The target was a DUF2470 domain-containing protein from Microbacteriaceae.

Target sequence: MTAFEPDVVAAILSHMNNDHPDDNLVIVRAFGAPDAERAAMVDLDTVGGTWTAWLVPEDETVQVVIPWPAGTIATRGEVRREIVALYDAASSALGLPARDHVG

Starting minibinder: SAPTLPELYRLLRAANREFYRRYRAYRALGGGERAERAARELERFWQENVQPIIDRIIALLRAQ

Here is the predicted structure of the unmutated complex.
Amino acid sequence: MTAFEPDVVAAILSHMNNDHPDDNLVIVRAFGAPDAERAAMVDLDTVGGTWTAWLVPEDETVQVVIPWPAGTIATRGEVRREIVALYDAASSALGLPARDHVG
Amino acid sequence: SAPTLPELYRLLRAANREFYRRYRAYRALGGGERAERAARELERFWQENVQPIIDRIIALLRAQ
Repeated sequence: MTAFEPDVVAAILSHMNNDHPDDNLVIVRAFGAPDAERAAMVDLDTVGGTWTAWLVPEDETVQVVIPWPAGTIATRGEVRREIVALYDAASSALGLPARDHVG
Repeated sequence: SAPTLPELYRLLRAANREFYRRYRAYRALGGGERAERAARELERFWQENVQPIIDRIIALLRAQ
């Protein structure tokens, strides 16, 4: 199976974009578009996540796919774990301070 | 001479663009054994072509 149920995907995307927009930017800057000024998560599947990044200074947009750190996954519980792992790896790569993983 | 940080950023975007093209081809397979092989090839491509650029960027940032 290469995809999750659409309502599961939509809920995770909504959470990332409404409650954690800064996490999207950190992930995208570390792994795909260091010059991004804004990012939104637009899809996910068993292989990874897809973000749109808005670049400076041209206001250009690009799509960035980043694979899950653990490789291909199968369950929605793994998706949440892998997003946390992506953020932690991205934050570490950019030299940002550690933070709580709850909420 | 060694690449500069702006050159590495350009390389990362190019490598990520190529990864995205390969990812789209994987999605077009729609599942099954061929898609599973393509997913493993995507992981390999990332590790061989994308991650090393990220690692060089990190090393430069930490050497500042």

All structures and binding changes here were computed predictions, not measurements.

In the variant with I to L at position 54, predicted binding was far weaker than in the starting design, which served as the baseline. Both side chains rested against target F31 from the binder's second helix, but with leucine the binder shifted and its N16 lost contact with target G32. The two residues are isomers, so side-chain shape probably mattered here.

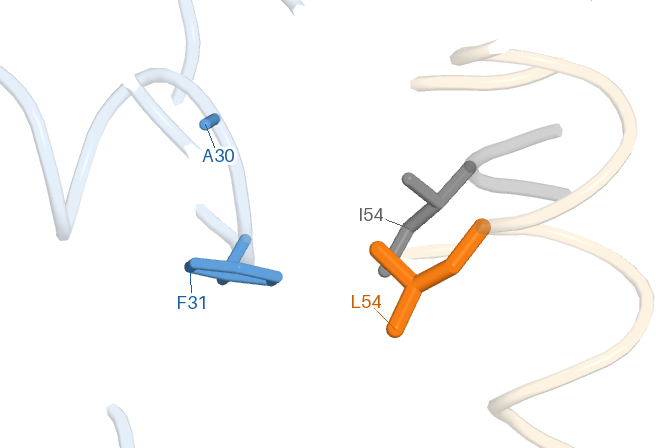
I to L at position 54 near target A30 and F31, with the old side chain gray, the new one orange and target residues blue. Here and below, any dashes link polar atoms that lie close in one sampled model; some don't hold up in repeat predictions, and the text doesn't count them.

Introduced into the first helix, Y to L at position 23 severely compromised the predicted affinity. The tyrosine had lain against target D45 and V65 and hydrogen-bonded to D45. Leucine has neither the ring nor the hydroxyl, and this variant could not be placed reliably on the target.

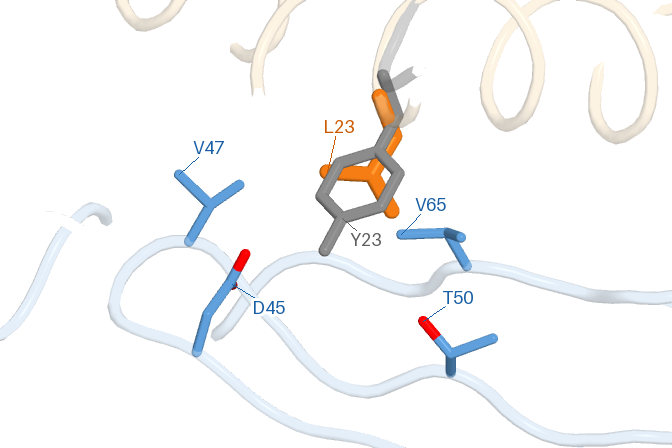
Y to L at position 23, overlaid on the baseline pose with target D45, V47, T50 and V65.

Y to Q at position 20 weakened modelled binding. This first-helix tyrosine had covered target Q63 and V65. Glutamine kept the V65 contact and hydrogen-bonded to the Q63 backbone, while binder Y23 picked up target V47. Those gains apparently fell short of replacing a broad aromatic surface.

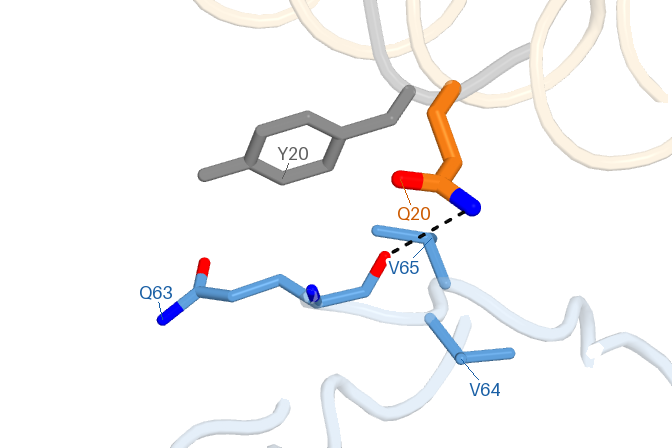
Y to Q at position 20 beside target Q63, V64 and V65.

For I to Y at position 54, the prediction was much weaker binding than the baseline. Isoleucine had made a nonpolar contact with target F31, whereas tyrosine gave no dependable binding geometry. Together with the leucine result, this suggested a spot suited to a compact, beta-branched side chain.

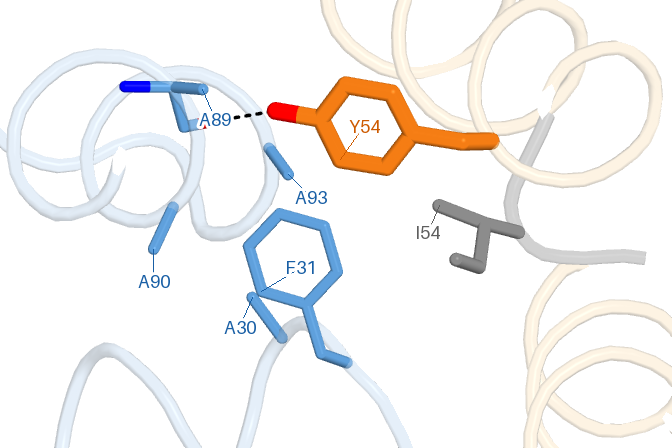
I to Y at position 54 with target A30, F31, A89, A90 and A93.

The calculation placed Y to F at position 23 far below the baseline, and left the binder's placement uncertain. Phenylalanine retained the ring that had met target D45 and V65 but lacked the hydroxyl. Since leucine lacked it too, the hydrogen bond to the D45 carboxylate was probably important.

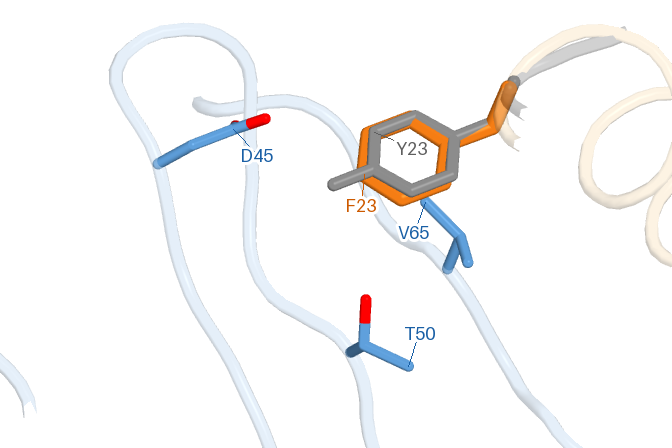
Y to F at position 23 near target D45, T50 and V65.

The predicted effect of Y to F at position 9 was strongly negative. On the first helix, phenylalanine preserved the tyrosine's contact with target P34 and added target D35, while binder N16 came away from target G32. These modest changes did not explain so large a drop.

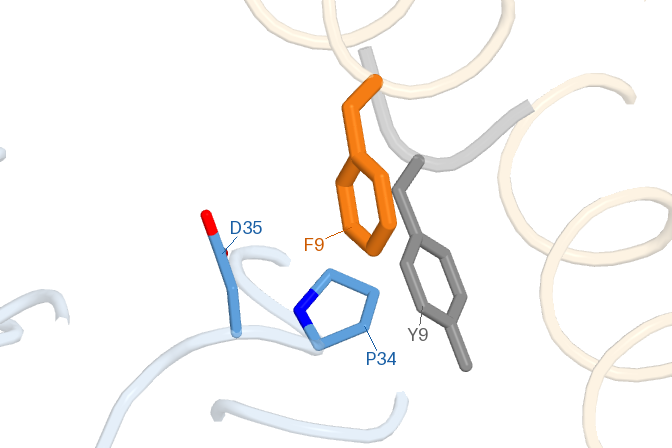
Y to F at position 9 beside target P34 and D35.

With L to Y at position 12, the modelled association was far weaker than the baseline's. Leucine had nestled against target F31 and P34 from the first helix, and the variant had no well-defined bound arrangement. A larger ring with a polar tip may have fitted this nonpolar patch poorly.

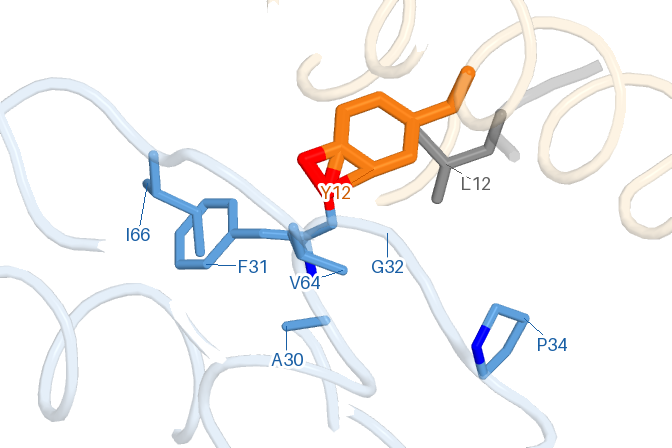
L to Y at position 12 among target A30, F31, G32, P34, V64 and I66.

Placed in the second helix, L to K at position 42 sharply reduced the expected affinity. Leucine had only grazed target V47, yet with lysine the complex could not be modelled with confidence. The leucine may have supported the binder's own fold, since that slight contact hardly accounted for the loss.

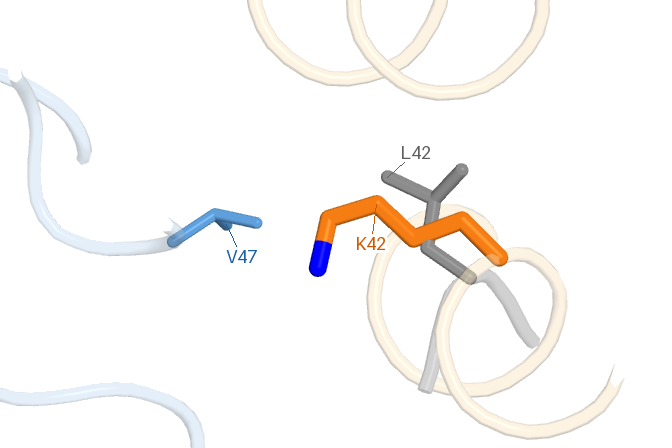
L to K at position 42, superimposed on the baseline pose near target V47.

Y to L at position 26 greatly weakened predicted binding. The first-helix tyrosine had leaned on target T2 and V47, and no trustworthy placement emerged with leucine. The shorter side chain may have been unable to span those residues.

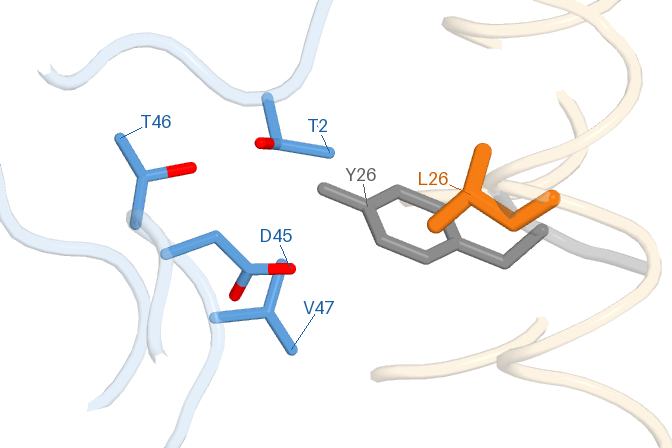
Y to L at position 26 with target T2, D45, T46 and V47.

For Y to F at position 26, the computed verdict was also much weaker binding. The ring still reached target T2 and V47, but binder L12 and W46 both lost target F31, and binder N16 lost target G32. Both substitutions here removed the hydroxyl, so it may have helped seat the binder, although no hydrogen bond to the target was evident for it.

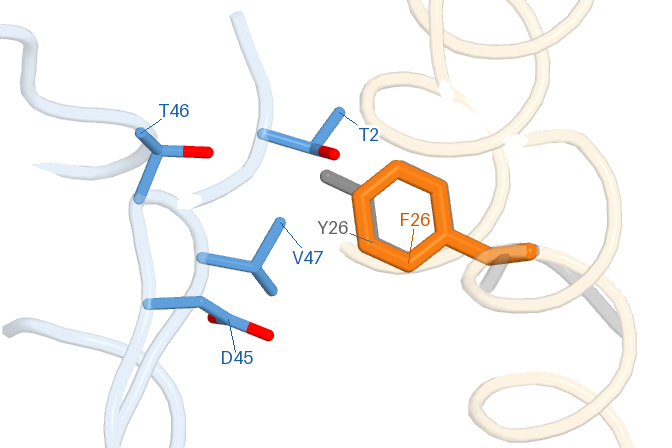
Y to F at position 26 with target T2, D45, T46 and V47.

Combining Y to L at position 23 with W to I at position 46 put predicted binding far below the baseline. Besides Y23's bond to target D45, this removed a second-helix tryptophan that had contacted target F31, I66 and P67, and the resulting pose was unreliable. The position 23 substitution had been very damaging alone, so the tryptophan's contribution remained unknown.

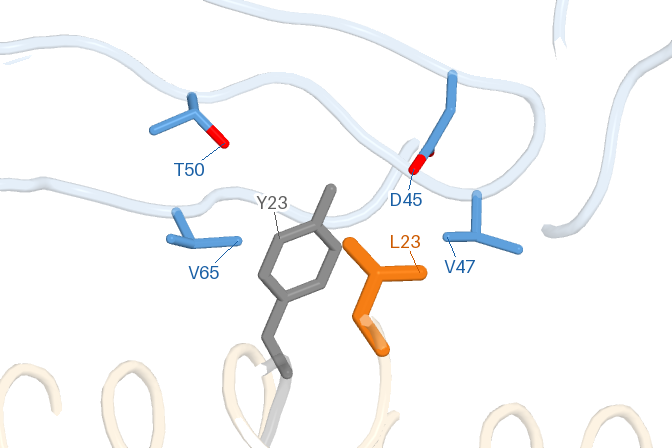
Y to L at position 23 in the double variant, near target D45, V47, T50 and V65.

The effect of L to V at position 60 on predicted binding was positive. Neither side chain made a persistent target contact from this second-helix site, so the contacts offered no explanation. V60 was carried forward in the new baseline.

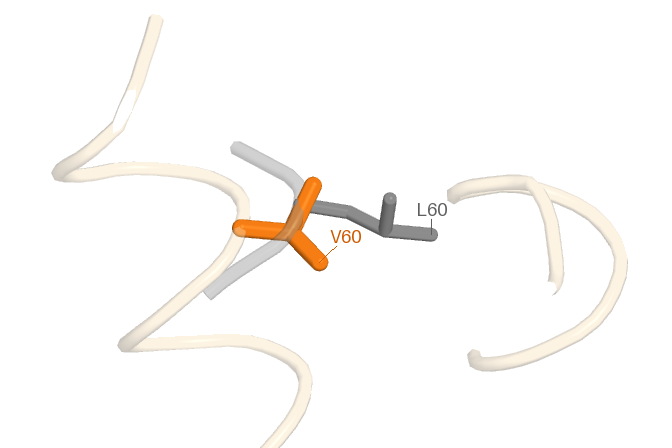
L to V at position 60, with no target residue close enough to draw.

In the variant with E to L at position 43, modelled binding was stronger than in the V60 baseline. Glutamate, on the second helix, had hydrogen-bonded to the backbone and side chain of target T72. Leucine instead settled against target P67 and G71. Burying a charge carries a desolvation cost, so a nonpolar contact may have been the better trade. L43 joined V60 in the baseline.

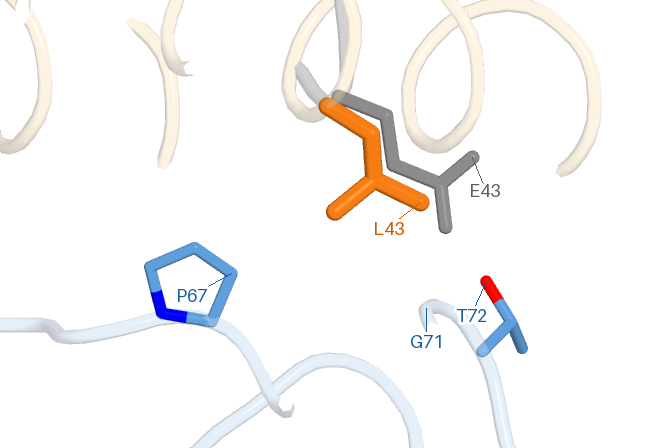
E to L at position 43 beside target P67, G71 and T72.

Introduced together, L to A at position 42 and L to K at position 43 gave a much lower predicted affinity. The leucine that brushed target V47 and the one against target P67 and G71 were both gone, and no convincing complex emerged. Lost nonpolar packing was a plausible cause, but neither substitution could be singled out.

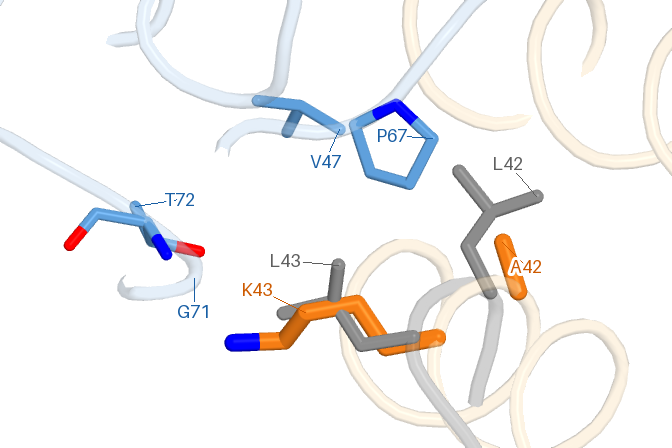
L to A at position 42 and L to K at position 43, overlaid on the baseline pose with target V47, P67, G71 and T72.

R to T at position 62 left computed binding about the same. Near the end of the second helix, arginine had hydrogen-bonded to the backbone and side chain of target S92, while threonine found no lasting partner. Those bonds apparently added little, perhaps because water competed for them. The baseline kept R62.

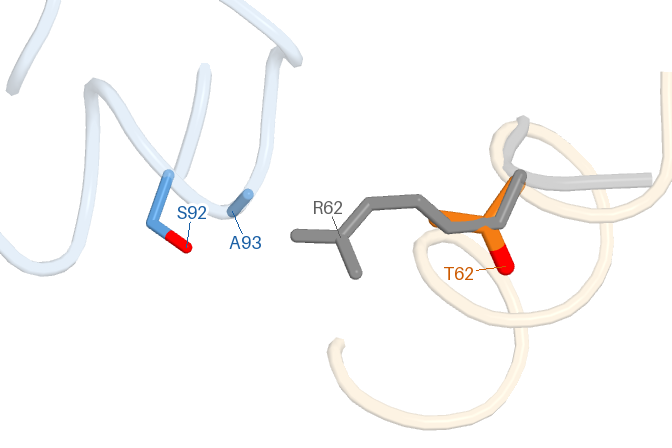
R to T at position 62 near target S92 and A93.

For Y to I at position 9 together with I to V at position 57, the prediction was improved binding. Binder Y9 had touched target P34, whereas I9 lay against target D35. On the second helix, V57 took up P34, although I57 had made no consistent target contact.

Elsewhere, binder R62 gained a hydrogen bond to the backbone of target A93, binder N16 lost its bond to the backbone of target F31, and binder W46 lost target F31 and I66. The two smaller side chains may have let the helices settle differently around the target's P34 loop, but neither was tested alone. Both were kept.

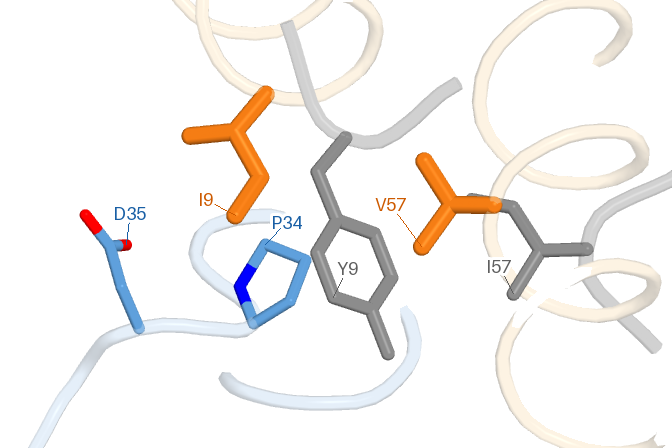
Y to I at position 9 and I to V at position 57 beside target P34 and D35.

The best design overall carried Y to I at position 9, E to L at position 43, I to V at position 57 and L to V at position 60. It was predicted to bind far better than the start, with a confidently modelled interface.

Final sequence: SAPTLPELIRLLRAANREFYRRYRAYRALGGGERAERAARELLRFWQENVQPIIDRVIAVLRAQ

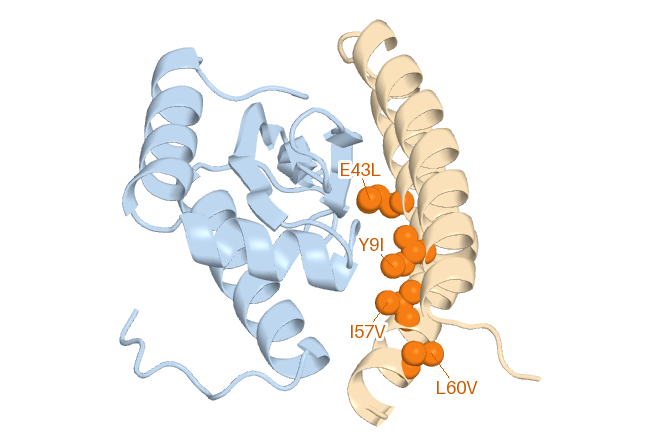
The whole final complex, with the target pale blue, the binder pale orange and side chains that differ from the start as orange spheres.

Against this target, the predictions favored a row of tyrosines on the binder's first helix: Y20 over target Q63 and V65, Y23 hydrogen-bonded to target D45, and Y26 against target T2 and V47. At positions 23 and 26, even phenylalanine was a poor replacement. The same helix supplied salt bridges from R13 to target D35 and from R27 to target D43 and D45. It also set F19 against target V65 and P67, and in the final design bonded N16 to the backbone of target Q63, though these four positions were never varied.

Around those contacts, the predictions favored aliphatic side chains of particular shapes: L12 by target G32 and P34, L43 on target P67 and G71, I54 on target F31, and the I9 and V57 pair at target D35 and P34. Binder W46 on target P67 and binder I58 on target A93 were retained without being tested individually. Binder L42 and V60 were preferred despite little or no target contact, while R62's hydrogen bonds appeared dispensable.

The models argued against trimming the three tyrosines, putting tyrosine at position 12 or 54, or putting lysine at position 42. They also disfavored two seemingly conservative choices, leucine at position 54 and phenylalanine at position 9.